Client: How does a binder grip a site that mixes an open strand edge, a greasy patch and several carboxylates? The target is a bacterial MaoC family dehydratase, and the design is a 68-residue minibinder.

Target: MAAPDSFEFPIERGKVHEFALAVTDDNPVFHDESSARAKGFASVPAPPTFAMCASFFQPPGSQAIPEGLDMRYVLHGEQEFIYHRPVVAGDRLYGASKAEPSFAKEGRRGGTMTFYPIATEYRDAAGELVLTVRTVTIVTSGTVQE

Starting binder: NFLKFLILFHAGAVLEYAEERAKTGSGAPRYKVKNLSEIEKMAKSMSEEEVKKLAKELLKEAYDILDQ

A model of the two together, with the target as the first chain:
């Protein structure tokens, strides 16, 4: 049996508050539970982008792309969010990442760009799928020429 | 740097979320933010003040949509 690669992602009100401050989002729902409840949320909601930050804090080697890459040649391609239900403070999610097949394309200035799609599924304690985040990372073959 | 990128990425994603939700109602939305490397280049070419000003404008538009 393969070892599980899942990681815990607790949605904490304080972390949501700090994230919203960092990205300069002053919407009261992220900073005050009463404001969130007045807007119909069960608690302080996680911003749509909040799960991106959890992905960046995963342990090294948990990513489905090669390790040891020179970050000068790594680009963010796209990110896709699929919400199956709202995420609020107090939720405890369990993320698991799976690589989708990589593919290559010829760059506009020559060279090869390799695309590494990664899907991270976040489930609750009951195993129900809550959120899927798909991220495409692009690795270039070398320095971009002008 | 990364913080300027994150500020713009978040604001743009919230706006796209707002537009998608308005189009599809209260269902579980699916949306995609493309061209992240171009957003990163734009953030690097802007001052922090310019980034924050743009992000505030995008967020205002998003929240105006979401409040409808």

Consultant: It has to combine backbone pairing, nonpolar packing and polar partners. The binder's strand and adjoining residues run along target His76 to Tyr83, its first helix covers target Phe19, Val23 and Met52, and its third helix lies by target Thr24 and Asp25. All structures and binding effects here are computed predictions, not experimental measurements.

Client: The first trial is R30E. Binder Arg30, on the strand, forms a salt bridge with target Glu80 and rests against Ile82. What happens?

Consultant: The modelled interface is essentially unchanged, so Arg30 stays. Glu30 keeps the Ile82 contact but sits near the like charge of Glu80, which suggests that this salt bridge contributes little.

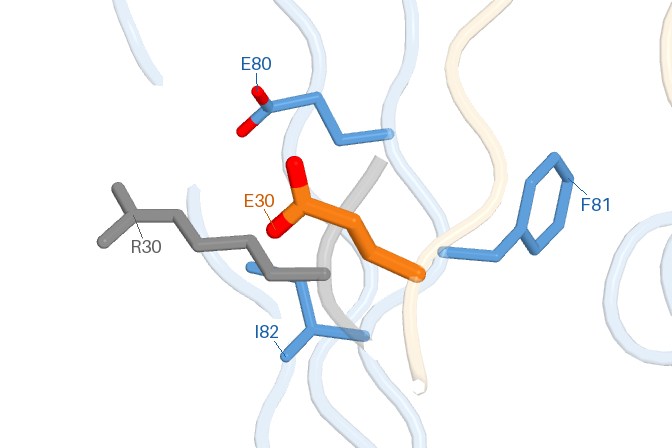
R30E beside target Glu80, Phe81 and Ile82, with the old side chain gray, the new one orange and target residues blue. In every panel, a dashed line is a polar contact in that particular model; the discussion ignores those that don't recur across predictions.

Client: What about F5D/H10L/A28V? In the first helix, Phe5 touches target Met52 and His10 hydrogen-bonds to target Asp25 and Thr49. Loop residue Ala28 meets target His84.

Consultant: The modelled interface deteriorates sharply, and the binder has no reliable placement. Losing the histidine's bonds or putting a charge against methionine could be responsible, but the mutations cannot be separated.

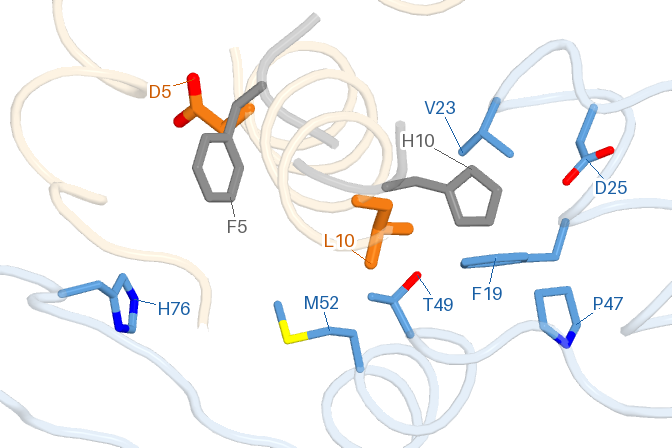
H10L and F5D among target Val23, Asp25, Thr49 and Met52.

Client: Y63F removes a hydroxyl from the third helix. Tyr63 hydrogen-bonds to target Asp25 and lies against it and Asn27.

Consultant: The modelled interface deteriorates. Phe63 only grazes Asn27 and loses Asp25, so the hydroxyl probably anchors the ring to that carboxylate.

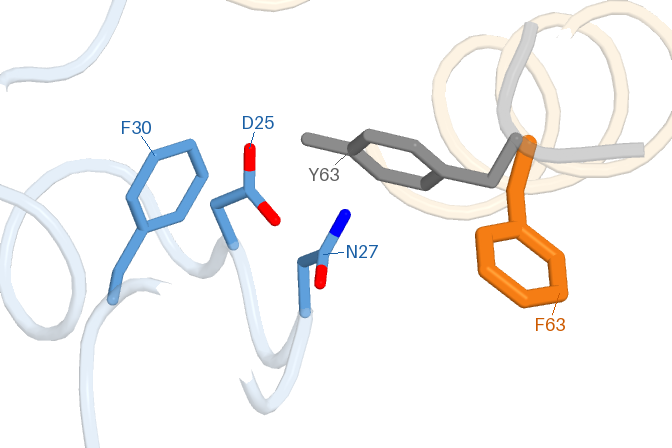
Y63F near target Asp25, Asn27 and Phe30.

Client: And L59F? Leu59, a turn earlier, also rests against target Asp25.

Consultant: This makes the modelled interface deteriorate, although Phe59 reaches target Thr24 as well as Asp25. The contacts do not explain it; perhaps a large ring fits this polar loop poorly.

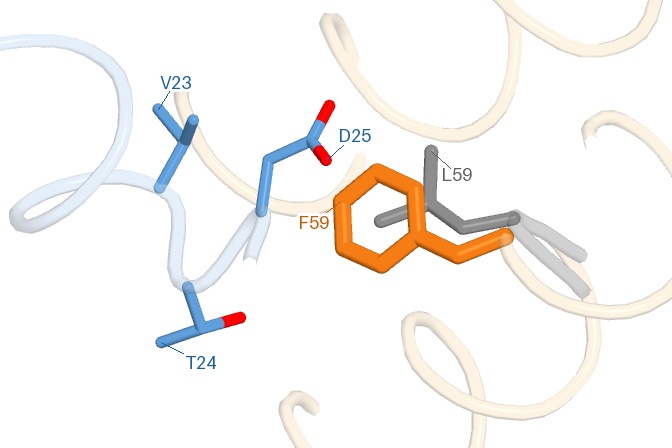
L59F beside target Val23, Thr24 and Asp25.

Client: F5M/H10V/K34Y changes Phe5, on target Met52, and His10, bonded to target Asp25 and Thr49, along with strand residue Lys34, which skims target Gly77 and Glu78.

Consultant: The modelled interface deteriorates severely, leaving no trustworthy arrangement to inspect. Both trials that replace His10 with a nonpolar residue end this way, which implicates its hydrogen bonds, though both also alter Phe5.

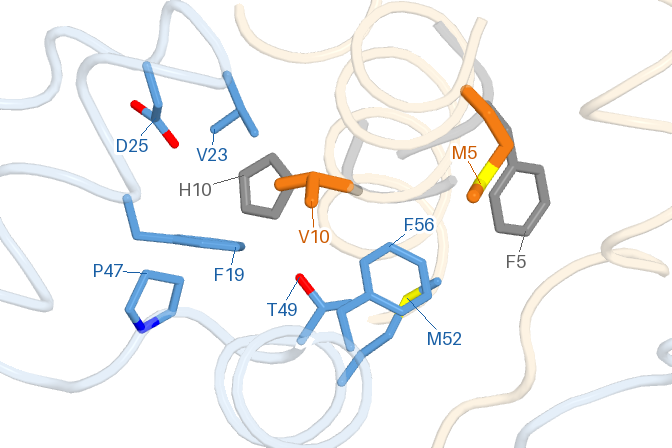
H10V and F5M with target Asp25, Thr49, Met52 and Phe56.

Client: Next is V33I/L36E/Y63H. Val33 pairs with the backbone of target Gln79. Leu36, in the second helix, pairs with target Gly77 and touches His76 and Glu78. Tyr63 bonds to target Asp25.

Consultant: Here the modelled interface deteriorates. Ile33 keeps its pairing and adds target Phe81, Glu36 trades the Gly77 backbone bond for a hydrogen bond to Gln79, and His63 touches only target Asn27. Losing Asp25 echoes Y63F and plausibly contributes.

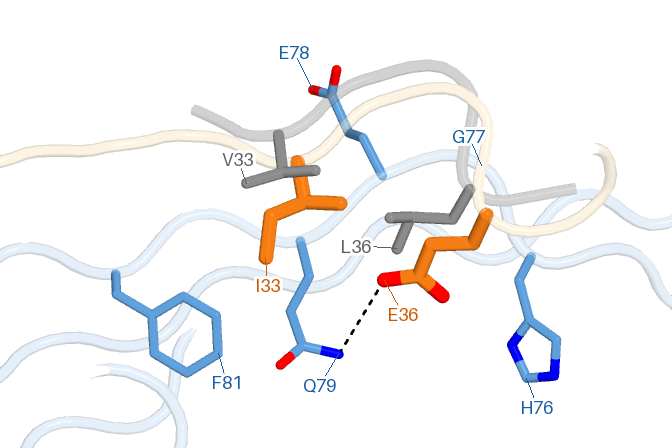
L36E and V33I along target His76, Gly77, Gln79 and Phe81.

Client: How does F9Y/A55L/L59G fare? Phe9, in the first helix, sits among target Thr49, Met52 and Phe81. Ala55 brushes target Thr24, and Leu59 covers target Asp25.

Consultant: There is a large deterioration in the modelled interface, with no dependable pose. A hydroxyl in a mostly nonpolar pocket, extra bulk at position 55 or a helix-loosening glycine might each play a part.

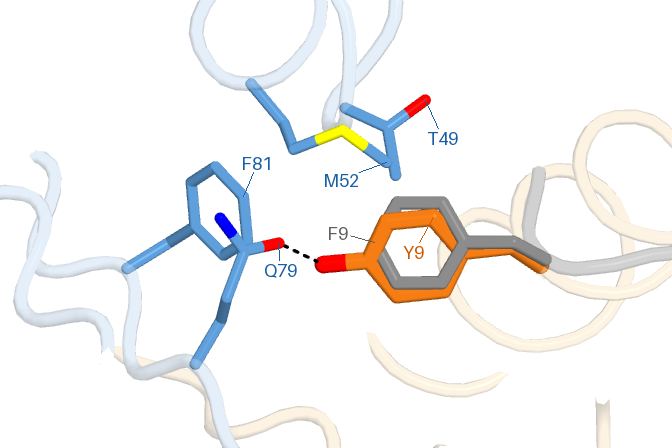
F9Y among target Thr49, Met52, Gln79 and Phe81.

Client: Y31R alters the strand, where Tyr31 contacts target Pro48, Phe81 and Tyr83 and pairs with Phe81's backbone.

Consultant: The modelled interface holds about level, and Tyr31 stays. Arg31 retains Pro48 and the backbone bond, so these may matter more than the aromatic contacts.

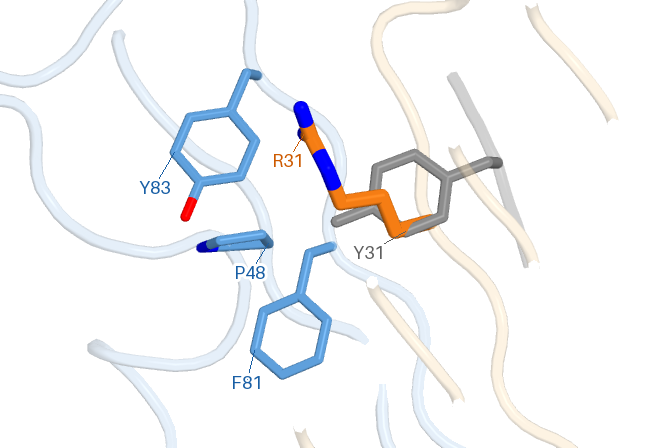
Y31R against target Pro48, Phe81 and Tyr83.

Client: And K32N, next door? Lys32 lies against target Glu78 and Glu80, forming a salt bridge with Glu78.

Consultant: Little changes in the modelled interface, so the working design is still the starting one. Asn32 touches only Glu80, suggesting that this salt bridge is also dispensable.

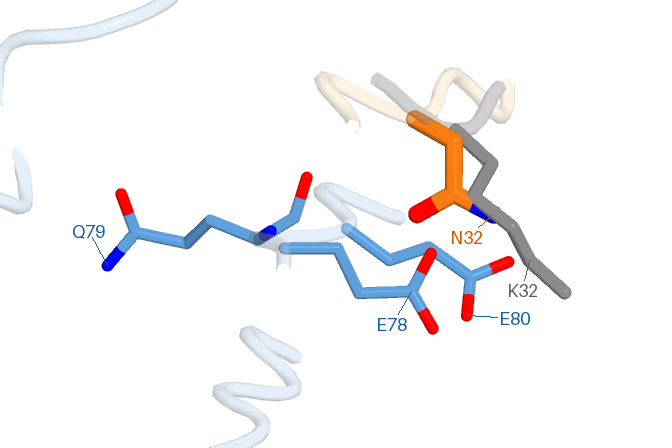
K32N opposite target Glu78, Gln79 and Glu80.

Client: What does F9L do alone? It replaces the ring lying among target Thr49, Met52 and Phe81.

Consultant: The modelled interface improves, and F9L enters the working design. Leu9 keeps only Met52, but binder Leu6 now reaches that methionine too, His10 settles against target Thr49, and binder Glu40 meets target His76. A few contacts elsewhere disappear. The smaller side chain may let its neighbours seat better.

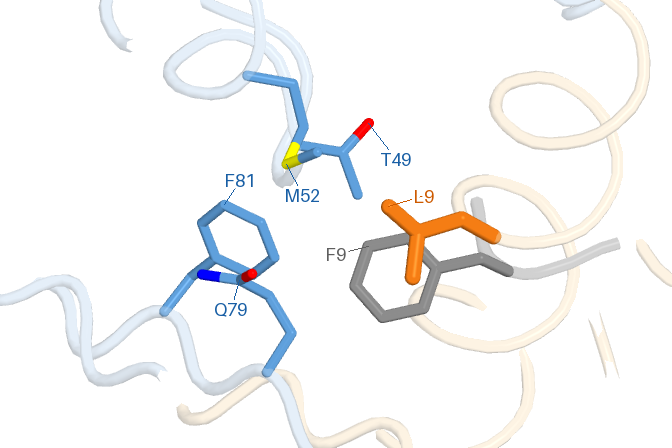
F9L with target Thr49, Met52, Gln79 and Phe81.

Client: Then comes N1Q/G12F/K32R. Asn1, at the terminus, and Gly12, in the first helix, have no lasting target contact. Lys32 bridges to target Glu78 and touches Glu80.

Consultant: Together they improve the modelled interface, and all three are carried forward. Arg32 moves the salt bridge to Glu80 and binder Leu9 gains target Gln79, while Gln1 and Phe12 still lack stable target contacts. The new charge pairing may help, or replacing glycine may steady the helix, but no mutation can be singled out.

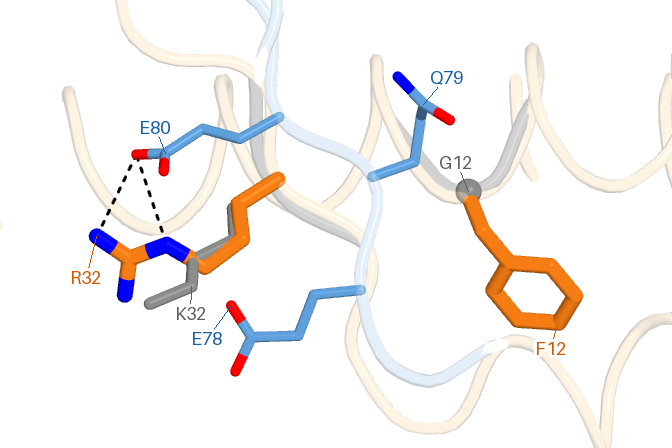
K32R and G12F, with target Glu78, Gln79 and Glu80.

Client: What of P29K/N35D/S37A? These residues flank the binder's strand and make backbone bonds to target Tyr83, Gly77 and His76, respectively. Pro29 also leans on Tyr83.

Consultant: The modelled interface stays much the same, and the set is not kept. Lys29 and Ala37 preserve their backbone bonds, while Asp35 loses its own. The remaining pairing seems able to absorb that loss.

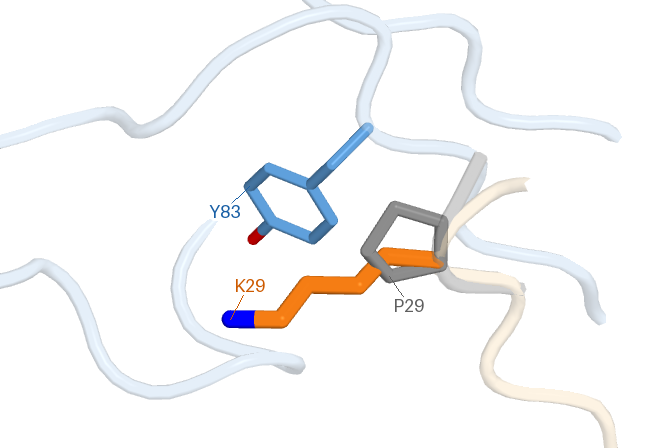
P29K beside target Tyr83.

Client: G27D changes a binder loop glycine that has no persistent target contact.

Consultant: With it, the modelled interface deteriorates. Asp27 finds no partner either, while binder Leu9 loses target Gln79 and binder Lys56 loses target Thr24. Local contacts offer no explanation, though the loop may need glycine's flexibility.

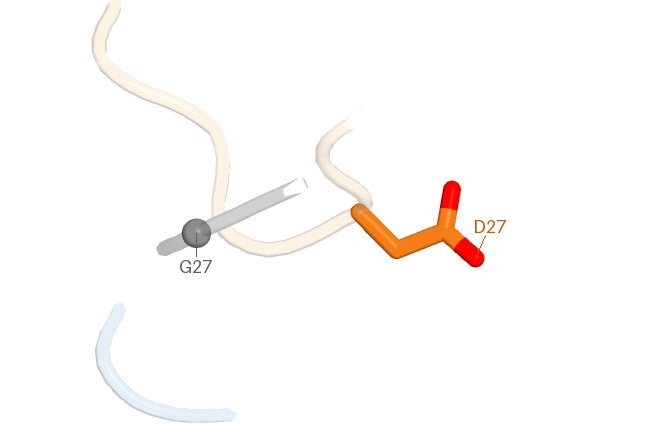
G27D, with the old binder laid onto the new pose and no target residue close enough to draw.

Client: How about K23E/E40K/K56R, one in each helix? Lys23 has no regular target partner, Glu40 hydrogen-bonds to target His76, and Lys56 rests on target Thr24.

Consultant: No clear change appears in the modelled interface, so the working design stands. Glu23 remains unengaged, Lys40 still bonds to His76 and Arg56 still meets Thr24. Long polar side chains seem fairly interchangeable here.

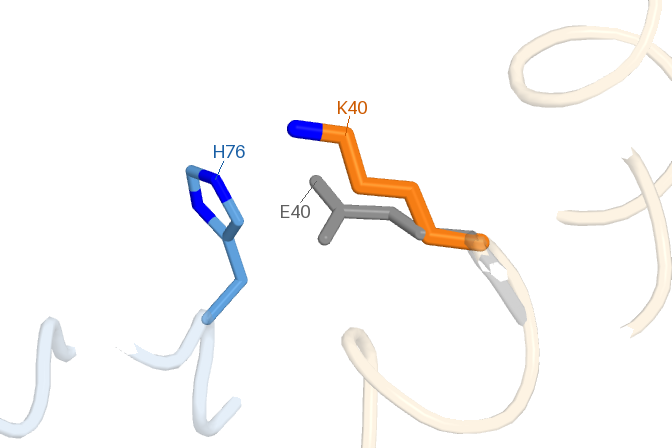
E40K next to target His76.

Client: In A13I/Y31R/K56A, first-helix Ala13 just reaches target Thr49, Tyr31 contacts target Pro48, Phe81 and Tyr83, and Lys56 touches target Thr24.

Consultant: The modelled interface deteriorates. Ile13 presses against Thr49 and Phe81, Arg31 keeps Pro48, Tyr83 and its backbone bond, and Ala56 loses Thr24. Binder Pro29 also comes away from Tyr83. Since Y31R alone is neutral in the starting design, crowding at 13 or shortening at 56 seems the likelier cause.

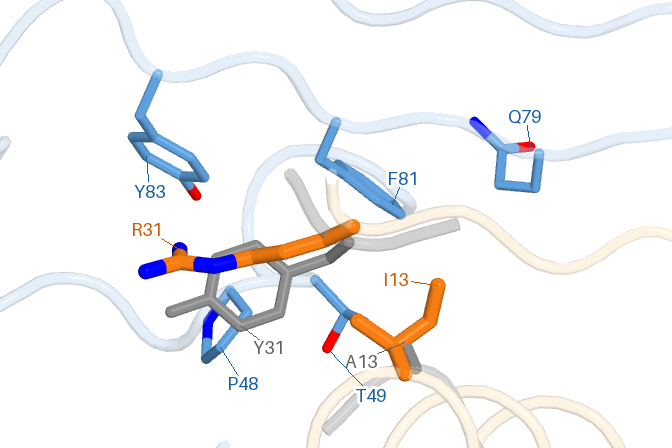
Y31R and A13I near target Pro48, Thr49, Phe81 and Tyr83.

Client: And L6Y/L36M/L59Y? Leu6 covers target Phe19, Val23 and Met52, Leu36 lies along target His76 to Gln79, and Leu59 meets target Asp25.

Consultant: That combination makes the modelled interface deteriorate. Tyr6 keeps only Met52, Met36 retains most contacts, and Tyr59 adds target Thr24 and a bond to Val23's backbone. Poorer cover of the greasy patch is a plausible cause, as is a ring at 59, given L59F.

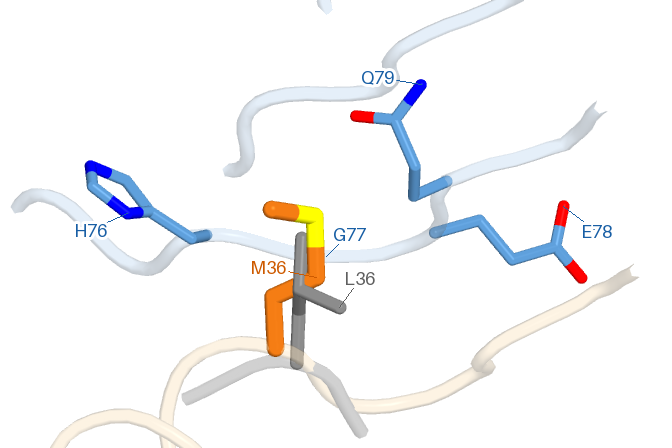
L36M along target His76, Gly77, Glu78 and Gln79.

Client: Which design is best overall?

Consultant: The one carrying N1Q/F9L/G12F/K32R. Its modelled interface improves greatly on the start and is predicted with confidence.

Final binder: QFLKFLILLHAFAVLEYAEERAKTGSGAPRYRVKNLSEIEKMAKSMSEEEVKKLAKELLKEAYDILDQ

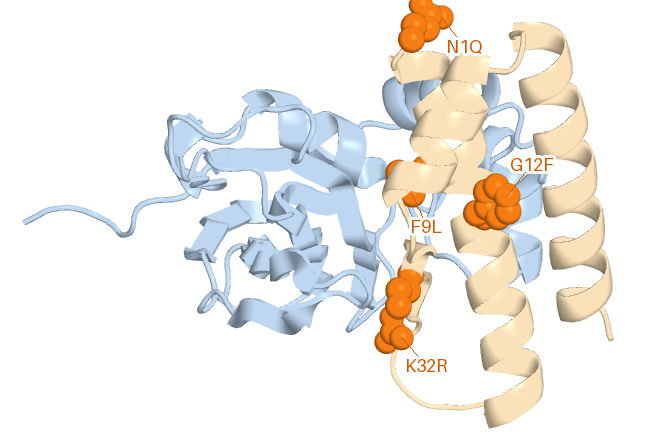
The final complex, with the target pale blue, the binder pale orange and side chains that differ from the start as orange spheres.

Client: So what does this target want from a binder?

Consultant: The predictions favor backbone pairing from binder positions 29 to 37 along target His76 to Tyr83. Several side chains there can vary, and individual salt bridges seem dispensable, although the best design has Arg30 and Arg32 both facing target Glu80.

Over target Phe19, Val23 and Met52, they favor moderately sized nonpolar residues: leucine rather than phenylalanine at binder position 9, and probably leucine at 6. Around target Asp25, they favor hydrogen-bond donors, namely binder Tyr63 and, on less direct evidence, His10, with Leu59 alongside.

They weigh against removing the hydroxyl at binder position 63, placing a ring at 59 or replacing Gly27 with aspartate. Combined mutations also caution against a nonpolar residue at 10. Extra contacts alone are no guide to stronger predicted binding.